Antibody Fv variants against asparagine synthetase B

Target, asparagine synthetase B from Bacteroidota: MKAMIKSATMVLAAMTISVNAFAQETKKPASPAATATGKIKDANITIAYASPSVKDRKIWGDLVAYDKVWRAGANEATTFETDKDVTVQGKKLPAGKYSFFLVPKESGTWTAVFNKESKQWGAYKYEESKDALRVDVKTKALQTKQETLVYKIDSNGFTMDWDKISVPVEIK

Starting Fv, with heavy (HC) and light (LC) chains each numbered sequentially: VH: QITLKESGPTLVKPTQTLTLTCTFSGFSLSDAVPTASWIRQPPGKALEWLALINELDNEKNNPSLKSRLTVTKDTSKNQVVLTMTNMDPVDTATYYCARLGLKLVFDYWGQGTLVTVSS VL: DIQMTQSPSSLSTSVGDRVTITCRASQGIDKSLAWYQQKPGKAPKLLIYEASKLQSGVASRFSGSGSGTDFTFTISSLQPEDVATYFCQQTFEFPLTFGQGTKLEIK

Co-folded model of the target and the binder:
């Protein structure tokens, strides 16, 4: 019986949320800034994003179009930073800071995009020629609606959960 | 075809609050105008970007005017509303609404409305 | 804030002439620059984006070039309907800012 080996890989689990992202303004932003940090093997991972809410809106195929590059967040592009080279969905990604995009697809297999231009507002200036990596990711249905967009990092990678969809991205 | 039209008062007294409405037509609000902007042009002067509101109701305001500006959106009416407090004669300008397009250009504009601020 | 400076402030020339207008950014903005035409009493019309790319439906006599801080807008052969004020806009960062304009007249 060789089924016992998988459990040992979970010792590098990681998590965290930063509350220091709050702005000091007279009105609260509709999509507050948030940060997820974690460690996967020896790599320190940071994901910075703005967290929109569903607010009883139709998200997929409406607010967020299928088949178009999406900032996977709000306002500024979501960033993914790693201090070590990592393997993302079986493909290498060098250490660095990237803009992270998704291409939602009605099929349920989406594209995750890591773009070298790490500072951009939304996907307005997105250029495919600056992609460092594009990988396929298989979405999962959530049992309970996730009202606010959230990134979580664990020992196997990270997830983006929003509305009724979870987007797991494997990192080794 | 996408059209935008500004409406609101043309004369405002100093210290008063200006409220302008931009009405969009010829498109689905959920798809065609994800980000609406307000831009003004004082007589004979350069255009000045004021503020935007995106499809998720997030605002971005020109820092020079940040405390005076509020932008709200009513998707059921295809409308975006600018509120600008404490008006002054130097705020006399033609006010435009425009769509922020890809590459951060303004690809569709309303015809503009002249707002005069005087006693 | 990125300041955009246009030159000249006004220009008077003849139908058929080549027109050149320049725009300078106070810092490097790569090719993140747009050009607009504004006729009297009208809203601006987008002509060129990303310094050199022609917007759909815009006449081929209009062109743009440049990168970094120095940009040029050209009308290869001036037509009567081109009488307008021309503005540049940086599309590099917020706040988005515009040049002061170049008024183009025929004579």
């Amino acid at each position: 019986m060789k089924a016992m080996i998988k459990s040992a890989t979970m010792v590098l689990a990681a998590m965290t949320i930063s509350v220091n992202a709050f702005a000091q303004e007279t009105k609260k932003p509709a999509s507050p800034a948030a940060t997820a940090t974690g460690k996967i093997k020896d790599a320190n991972i940071t994901i910075a994003y703005a967290s929109p809410s569903v607010k009883d809106r139709k998200i997929w195929g409406d607010l967020v179009a299928y088949d178009k590059v999406w900032r996977a967040g709000a306002n500024e592009a979501t960033t993914f930073e790693t201090d070590k080279d990592v393997t993302v969905q079986g493909k290498k990604l060098p250490a660095g800071k990237y803009s992270f995009f998704l291409v939602p697809k009605e099929s349920g297999t989406w594209t995750a995009v890591f773009n070298k231009e790490s500072k951009q507002w939304g996907a307005y200036k997105y250029e495919e020629s600056k992609d460092a990596l594009r990988v396929d990711v298989k979405t999962k249905a959530l049992q309970t609606k996730q009202e606010t967009l959230v990134y979580k990092i664990d020992s196997n990678g990270f997830t983006m959960d929003w509305d009724k969809i979870s987007v797991p991205v494997e990192i080794k | 075809q996408i059209t935008l039209k500004e409406s609101g008062p043309t004369l405002v007294k100093p210290t008063q609050t200006l409220t302008l409405t931009c009405t969009f037509s010829g498109f689905s609000l959920s798809d065609a105008v994800p980000t609406a902007s307000w831009i003004r042009q004082p007589p004979g002067k350069a255009l000045e970007w004021l503020a935007l509101i995106n499809e998720l109701d997030n605002e971005k305001n020109n820092p020079s005017l940040k405390s005076r500006l509020t932008v709200t959106k009513d998707t059921s009416k295809n409308q975006v509303v600018l509120t600008m407090t404490n008006m002054d004669p130097v705020d006399t300008a033609t006010y435009y609404c425009a769509r922020l397009g890809l590459k951060l250009v303004f690809d569709y504009w309303g015809q503009g409305t002249l707002v005069t601020v005087s006693s | 804030d990125i300041q955009m400076t246009q030159s000249p402030s006004s220009l008077s020339t003849s139908v058929g002439d080549r027109v050149t207008i320049t725009c300078r950014a106070s810092q490097g903005i790569d090719k993140s620059l747009a050009w607009y035409q504004q006729k009297p009493g009208k809203a601006p019309k987008l002509l060129i984006y990303e310094a050199s790319k022609l917007q759909s439906g815009v006449a081929s006599r209009f062109s743009g070039s440049g990168s970094g801080t120095d940009f040029t807008f050209t009308i290869s052969s001036l037509q009567p309907e081109d009488v307008a004020t021309y503005f540049c806009q940086q599309t590099f960062e917020f706040p988005l800012t515009f040049g002061q304009g170049t008024k183009l007249e025929i004579k």

All structures and outcomes here are computed predictions, and none has been checked by measurement.

Mutant 1. The HC L56Y variant is expected to bind more strongly than the starting design, the first reference. HC Leu56, in CDR-H2, rests against target Pro52, Leu63 and Ala74. Tyrosine keeps these contacts, reaches Arg71 and Trp162, and hydrogen-bonds to Trp70 and the Gly73 backbone. The larger ring probably fills this pocket better, outweighing a lost salt bridge from HC Asp57 to target Arg57. This mutant becomes the reference.

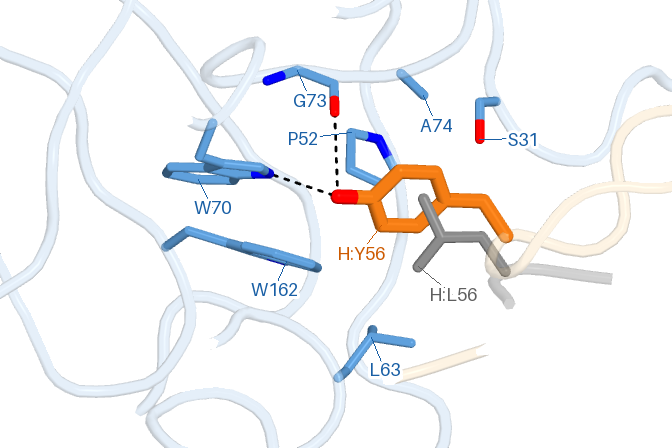
HC L56Y, old side chain gray and new orange, with target Pro52, Leu63, Trp70 and Trp162 in blue. Dashes in these pictures mark polar contacts in a single prediction; some don't hold up in repeat predictions, and the text doesn't count them.

Mutant 2. Given HC A32P + LC S32D, predicted binding drops. In CDR-L1, aspartate turns a hydrogen bond to target Lys125 into a salt bridge, while in CDR-H1 proline, like alanine, only grazes the target. HC Lys103 loses its hydrogen bond to the target Tyr126 backbone, but the contacts do not clearly explain the decline. The reference stands.

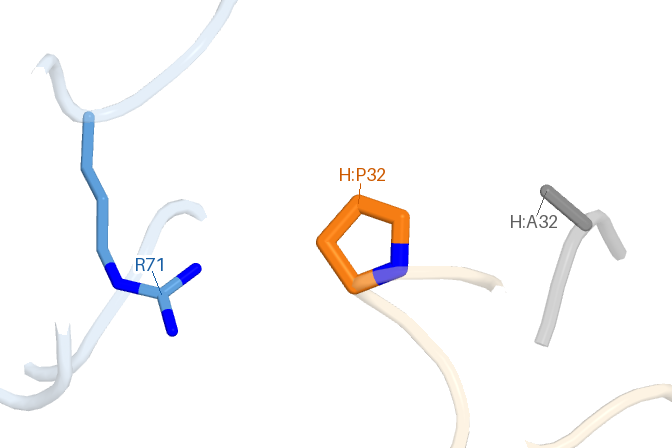
HC A32P beside target Arg71, with the old binder laid onto the new pose.

Mutant 3. For this binder, HC Y56F + HC G101S is predicted to hinder binding severely. The first mutation removes the tyrosine hydroxyl, and the second adds a polar side chain in CDR-H3, where glycine skims target Tyr124. The complex cannot be modelled reliably, so there are no new contacts to assign the blame. Neither mutation is kept.

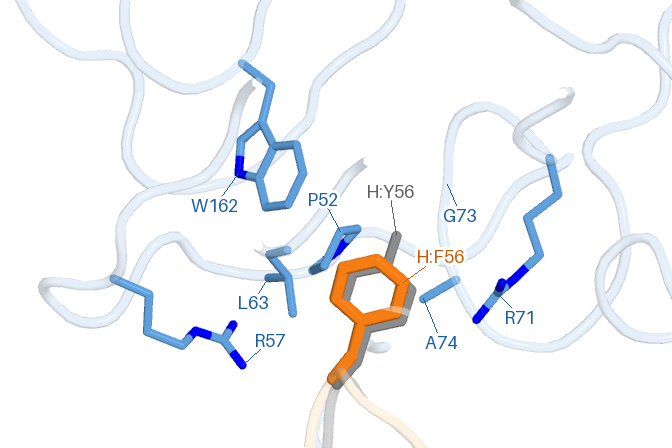
HC Y56F with target Pro52, Leu63, Arg71 and Trp162.

Mutant 4. HC E55Y + HC K103L greatly weakens the modelled interaction. In the reference, HC Glu55 of CDR-H2 pairs with target Arg71, and HC Lys103 of CDR-H3 hydrogen-bonds to the backbone of target Tyr124 and Tyr126. The mutant finds no dependable placement. Losing the charge pair is a plausible cause, though either mutation could contribute. Both are dropped.

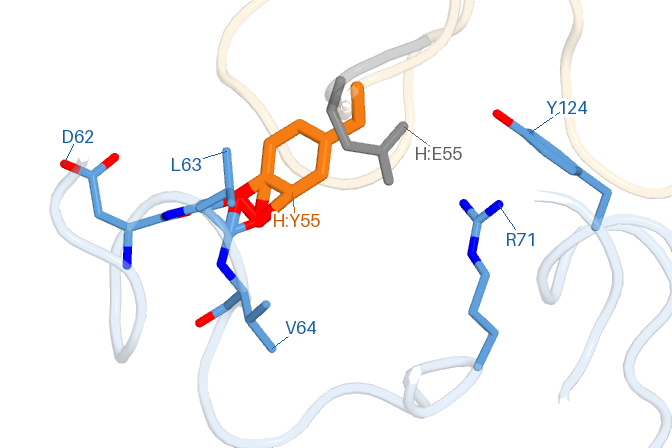
HC E55Y with target Asp62, Leu63 and Arg71.

Mutant 5. If the binder takes on HC N58D, its predicted engagement is roughly preserved. Aspartate keeps the hydrogen bonds that this CDR-H2 asparagine makes to target Ser31 and Asn75, as suits its similar shape. Elsewhere, HC Leu100 gains contact with target Trp121, while several polar links disappear, including that from HC Glu59 to target Lys27. The reference is unchanged.

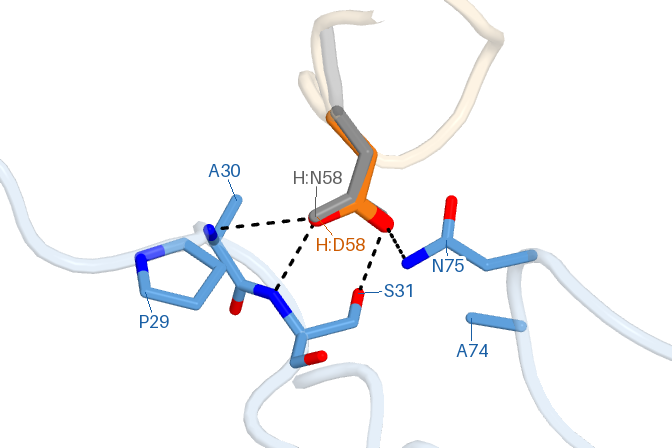
HC N58D with target Ala30, Ser31 and Asn75.

Mutant 6. Variant HC N54D + HC N58D behaves in the model as an improved binder. HC position 54, in CDR-H2, trades a hydrogen bond to target Asn75 for a salt bridge with Arg71, and HC Asp58 still holds target Ser31. HC Leu100 and Leu104 also settle against target Trp121. Since N58D alone is neutral, the gain probably comes from the new charge at 54, at least in this pairing. Both mutations enter the reference.

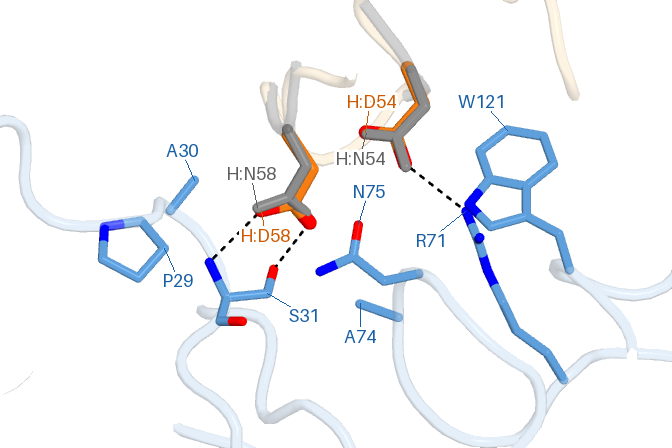
HC N54D + HC N58D with target Ser31, Arg71, Asn75 and Trp121.

Mutant 7. The HC E55T + HC N61P variant is expected to bind more weakly than the reference. Threonine retains the main-chain hydrogen bond to target Arg57 but, being short and neutral, gives up both Leu63 and the Arg71 salt bridge. HC position 61, also in CDR-H2, has no lasting target contact before or after, although proline could affect the loop. The pair is set aside.

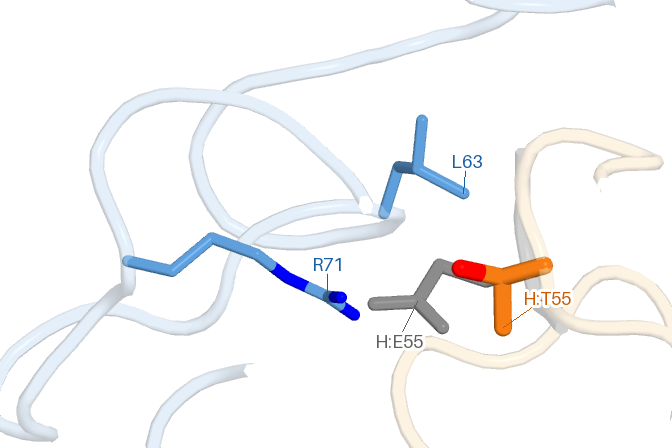
HC E55T with target Leu63 and Arg71.

Mutant 8. With HC D31Q + HC V33M, both in CDR-H1, computed binding rises. Glutamine removes a negative charge near target Asp62 while staying at the fringe of the interface. Methionine lies against target Tyr124, as valine does. Less repulsion or a closer fit to the ring might help, but the contacts change too little to say. This becomes the reference.

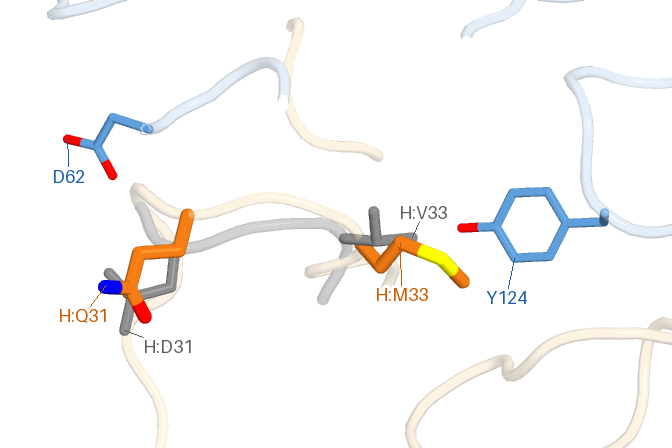
HC D31Q + HC V33M with target Asp62 and Tyr124.

Mutant 9. HC E55I + LC S32D is predicted to hinder binding. Isoleucine maintains the contacts with target Arg57 and Leu63 but cannot pair with Arg71, which also loses HC Asp54 and Tyr56 as partners. LC Asp32 again forms a salt bridge with target Lys125, apparently without making up for the disruption around Arg71. The reference stays.

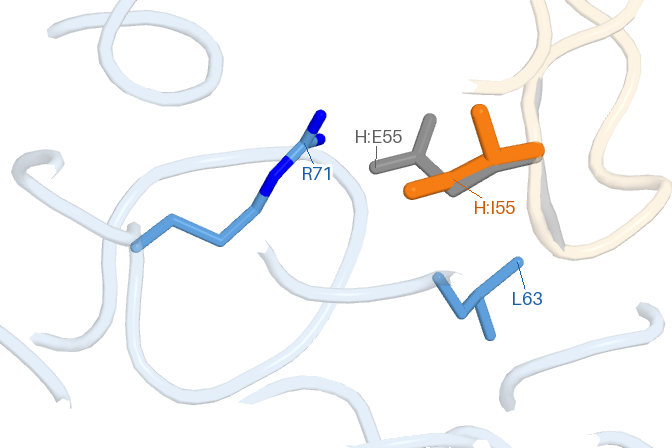
HC E55I with target Leu63 and Arg71.

Mutant 10. The thing to know about HC L104P is that it weakens the predicted interaction. This CDR-H3 leucine spans target Trp121, Tyr124 and Lys125, whereas proline meets only the two aromatic residues. Its shorter reach, or its constraint on the backbone, is the likely cost. Leucine is retained.

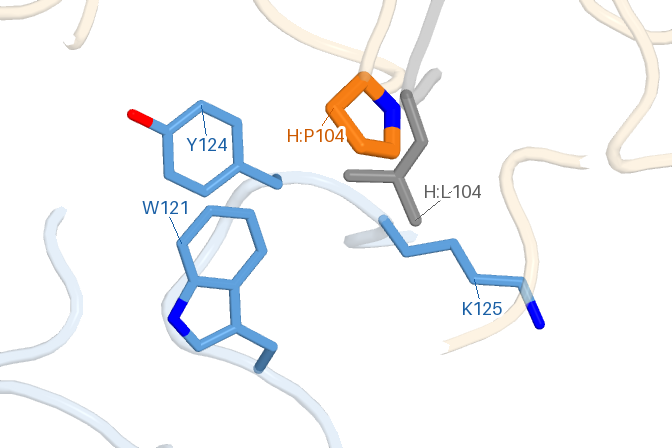
HC L104P with target Trp121, Tyr124 and Lys125.

Mutant 11. If the binder takes on HC P34A + HC G101A, its engagement is expected to be enhanced. HC position 34, in CDR-H1, still makes no stable contact, and HC Ala101 brushes target Tyr124 as lightly as glycine. HC Tyr56 even loses its links to target Gly73 and Trp162. The contacts do not explain the gain, which may reflect loop conformation. Both alanines are carried forward.

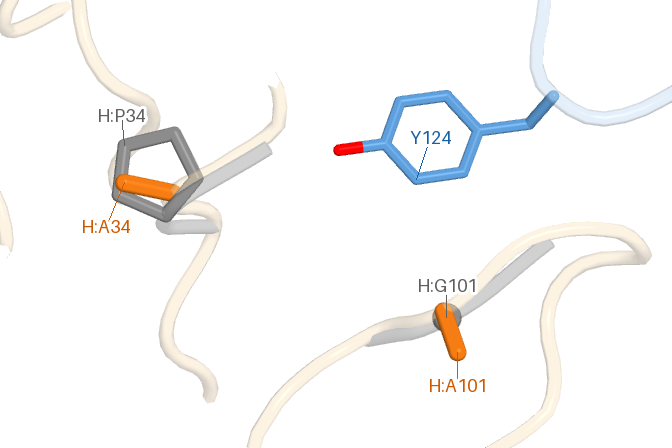
HC P34A + HC G101A with target Tyr124.

Mutant 12. Variant HC E55D + HC L100I is modelled as a badly compromised binder. Aspartate still pairs with target Arg71 but loses the Leu63 contact and the main-chain bond to Arg57. In CDR-H3, isoleucine holds target Tyr124 and lets go of Trp121. Length and branching seem to matter even when chemistry is conserved, though the two effects cannot be separated. Neither is adopted.

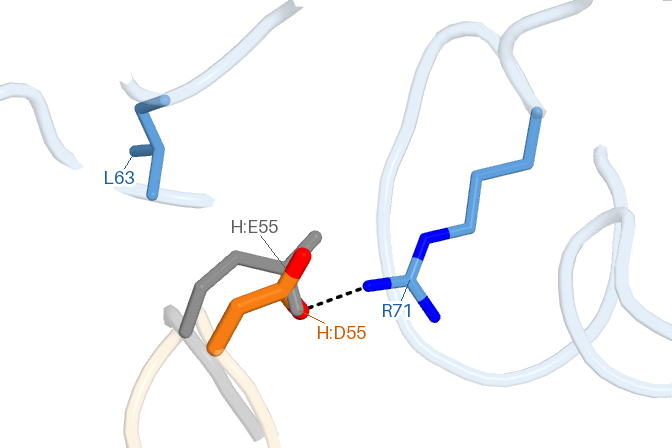
HC E55D with target Leu63 and Arg71.

Mutant 13. The HC D54Y variant is predicted to show weaker binding than the reference. The ring lies against target Arg71, Asn75 and Trp121, with a hydrogen bond to the Asn75 backbone. However, Arg71 loses its salt bridges to HC positions 54 and 55, and HC Asp57 parts from target Lys55. Charge pairing appears to be worth more here than added surface. Aspartate stays.

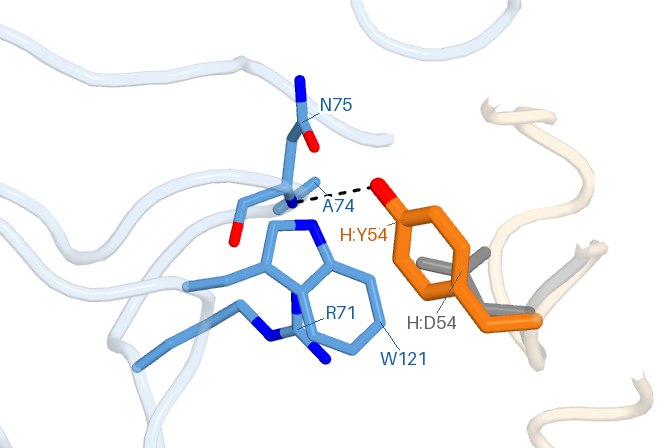
HC D54Y with target Arg71, Asn75 and Trp121.

Mutant 14. Given HC D57I + HC L104G, computed binding drops sharply. Isoleucine in CDR-H2 forfeits the salt bridge to target Lys55 and hardly reaches Ala30 and Arg57. Glycine strips away the leucine's cover of target Trp121, Tyr124 and Lys125. The latter loss fits the L104P result, but both mutations may contribute. The reference holds.

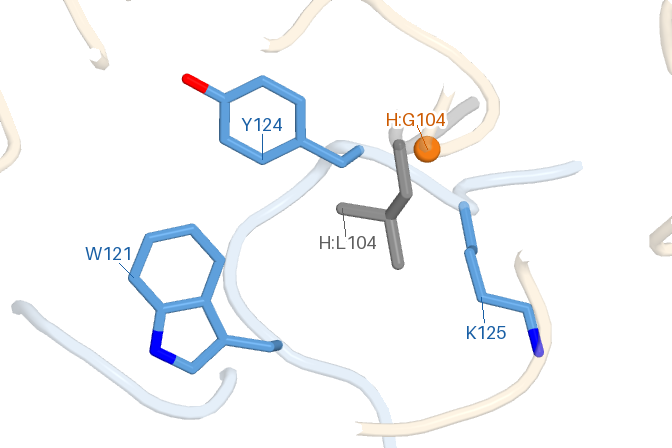
HC L104G with target Trp121, Tyr124 and Lys125.

Mutant 15. For this binder, HC K60L + LC F92D is about neutral for predicted binding. Leucine in CDR-H2 gives up the lysine's salt bridge with target Glu76 and most of its contact with Trp121. In CDR-L3, aspartate pairs with target Lys125, which phenylalanine only grazes. Loss and gain may cancel, and neither mutation is kept.

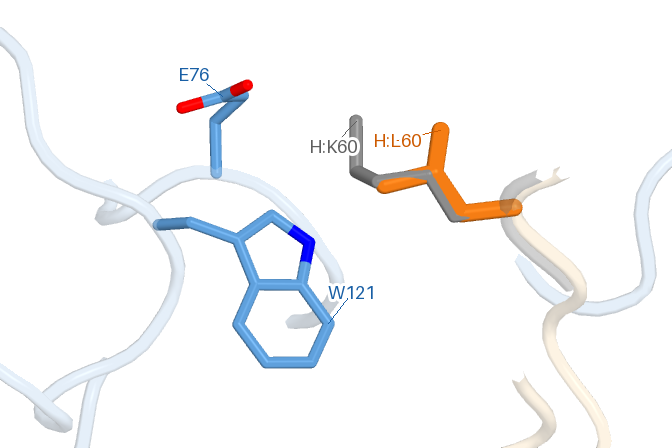
HC K60L with target Glu76 and Trp121.

Mutant 16. HC Y56F + LC F92W leaves the modelled interaction much as it is. Phenylalanine loses the target Trp70 hydrogen bond and Arg71 contact but stays in the pocket, adding Val64 and Trp162. LC Trp92 remains marginal to target Lys125. The ring at HC 56 thus seems to matter more than its hydroxyl, which casts suspicion on G101S in mutant 3, although the backgrounds differ. The reference is unchanged.

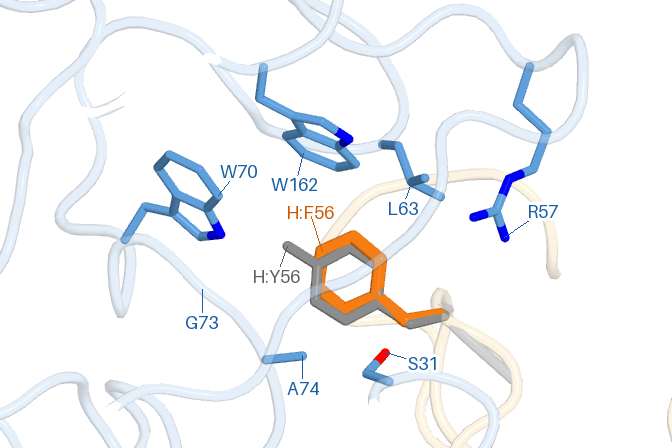
HC Y56F with target Leu63, Trp70, Ala74 and Trp162.

The best design is mutant 11, predicted to bind far better than the start. It carries D31Q + V33M + P34A + N54D + L56Y + N58D + G101A, all in HC.

Final sequence: VH: QITLKESGPTLVKPTQTLTLTCTFSGFSLSQAMATASWIRQPPGKALEWLALIDEYDDEKNNPSLKSRLTVTKDTSKNQVVLTMTNMDPVDTATYYCARLALKLVFDYWGQGTLVTVSS VL: DIQMTQSPSSLSTSVGDRVTITCRASQGIDKSLAWYQQKPGKAPKLLIYEASKLQSGVASRFSGSGSGTDFTFTISSLQPEDVATYFCQQTFEFPLTFGQGTKLEIK

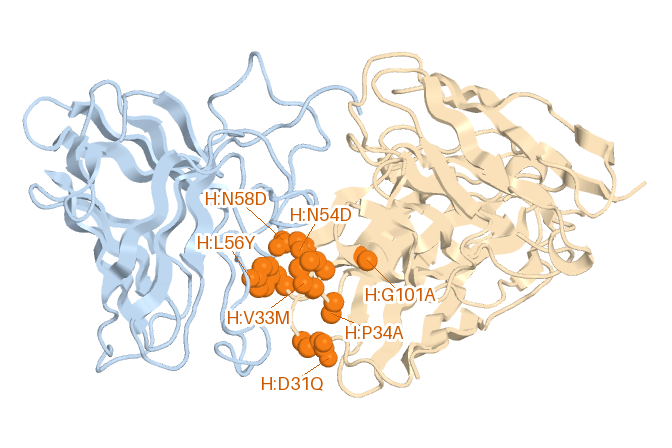
The final complex, target pale blue and binder pale orange, with side chains that differ from the start as orange spheres.

The predictions favor an acidic CDR-H2 built around an aromatic residue. HC Asp54 and Glu55 share target Arg71, with glutamate also long enough to reach Leu63, while HC Asp57 and Glu59 pair with target Lys55 and Lys27. Tyrosine at HC 56, or probably phenylalanine, fills the pocket formed by target Pro52, Leu63 and Ala74. Either asparagine or aspartate at HC 58 can hold target Ser31.

Around target Trp121 and Tyr124, the favored surface is hydrophobic: HC Leu104, supported by HC Met33, Leu52, Leu100 and Leu102 and LC Phe94. Glutamine at HC 31 and alanines at HC 34 and 101 accompany predicted gains, though none is tested alone.

The predictions argue against tyrosine at HC 54, shortening HC Leu104 and, on the evidence of paired mutations, replacing HC Glu55. An added salt bridge to target Lys125 brings no net gain in any combination tried, so preserving the Arg71 charge pairs and the hydrophobic cover comes first.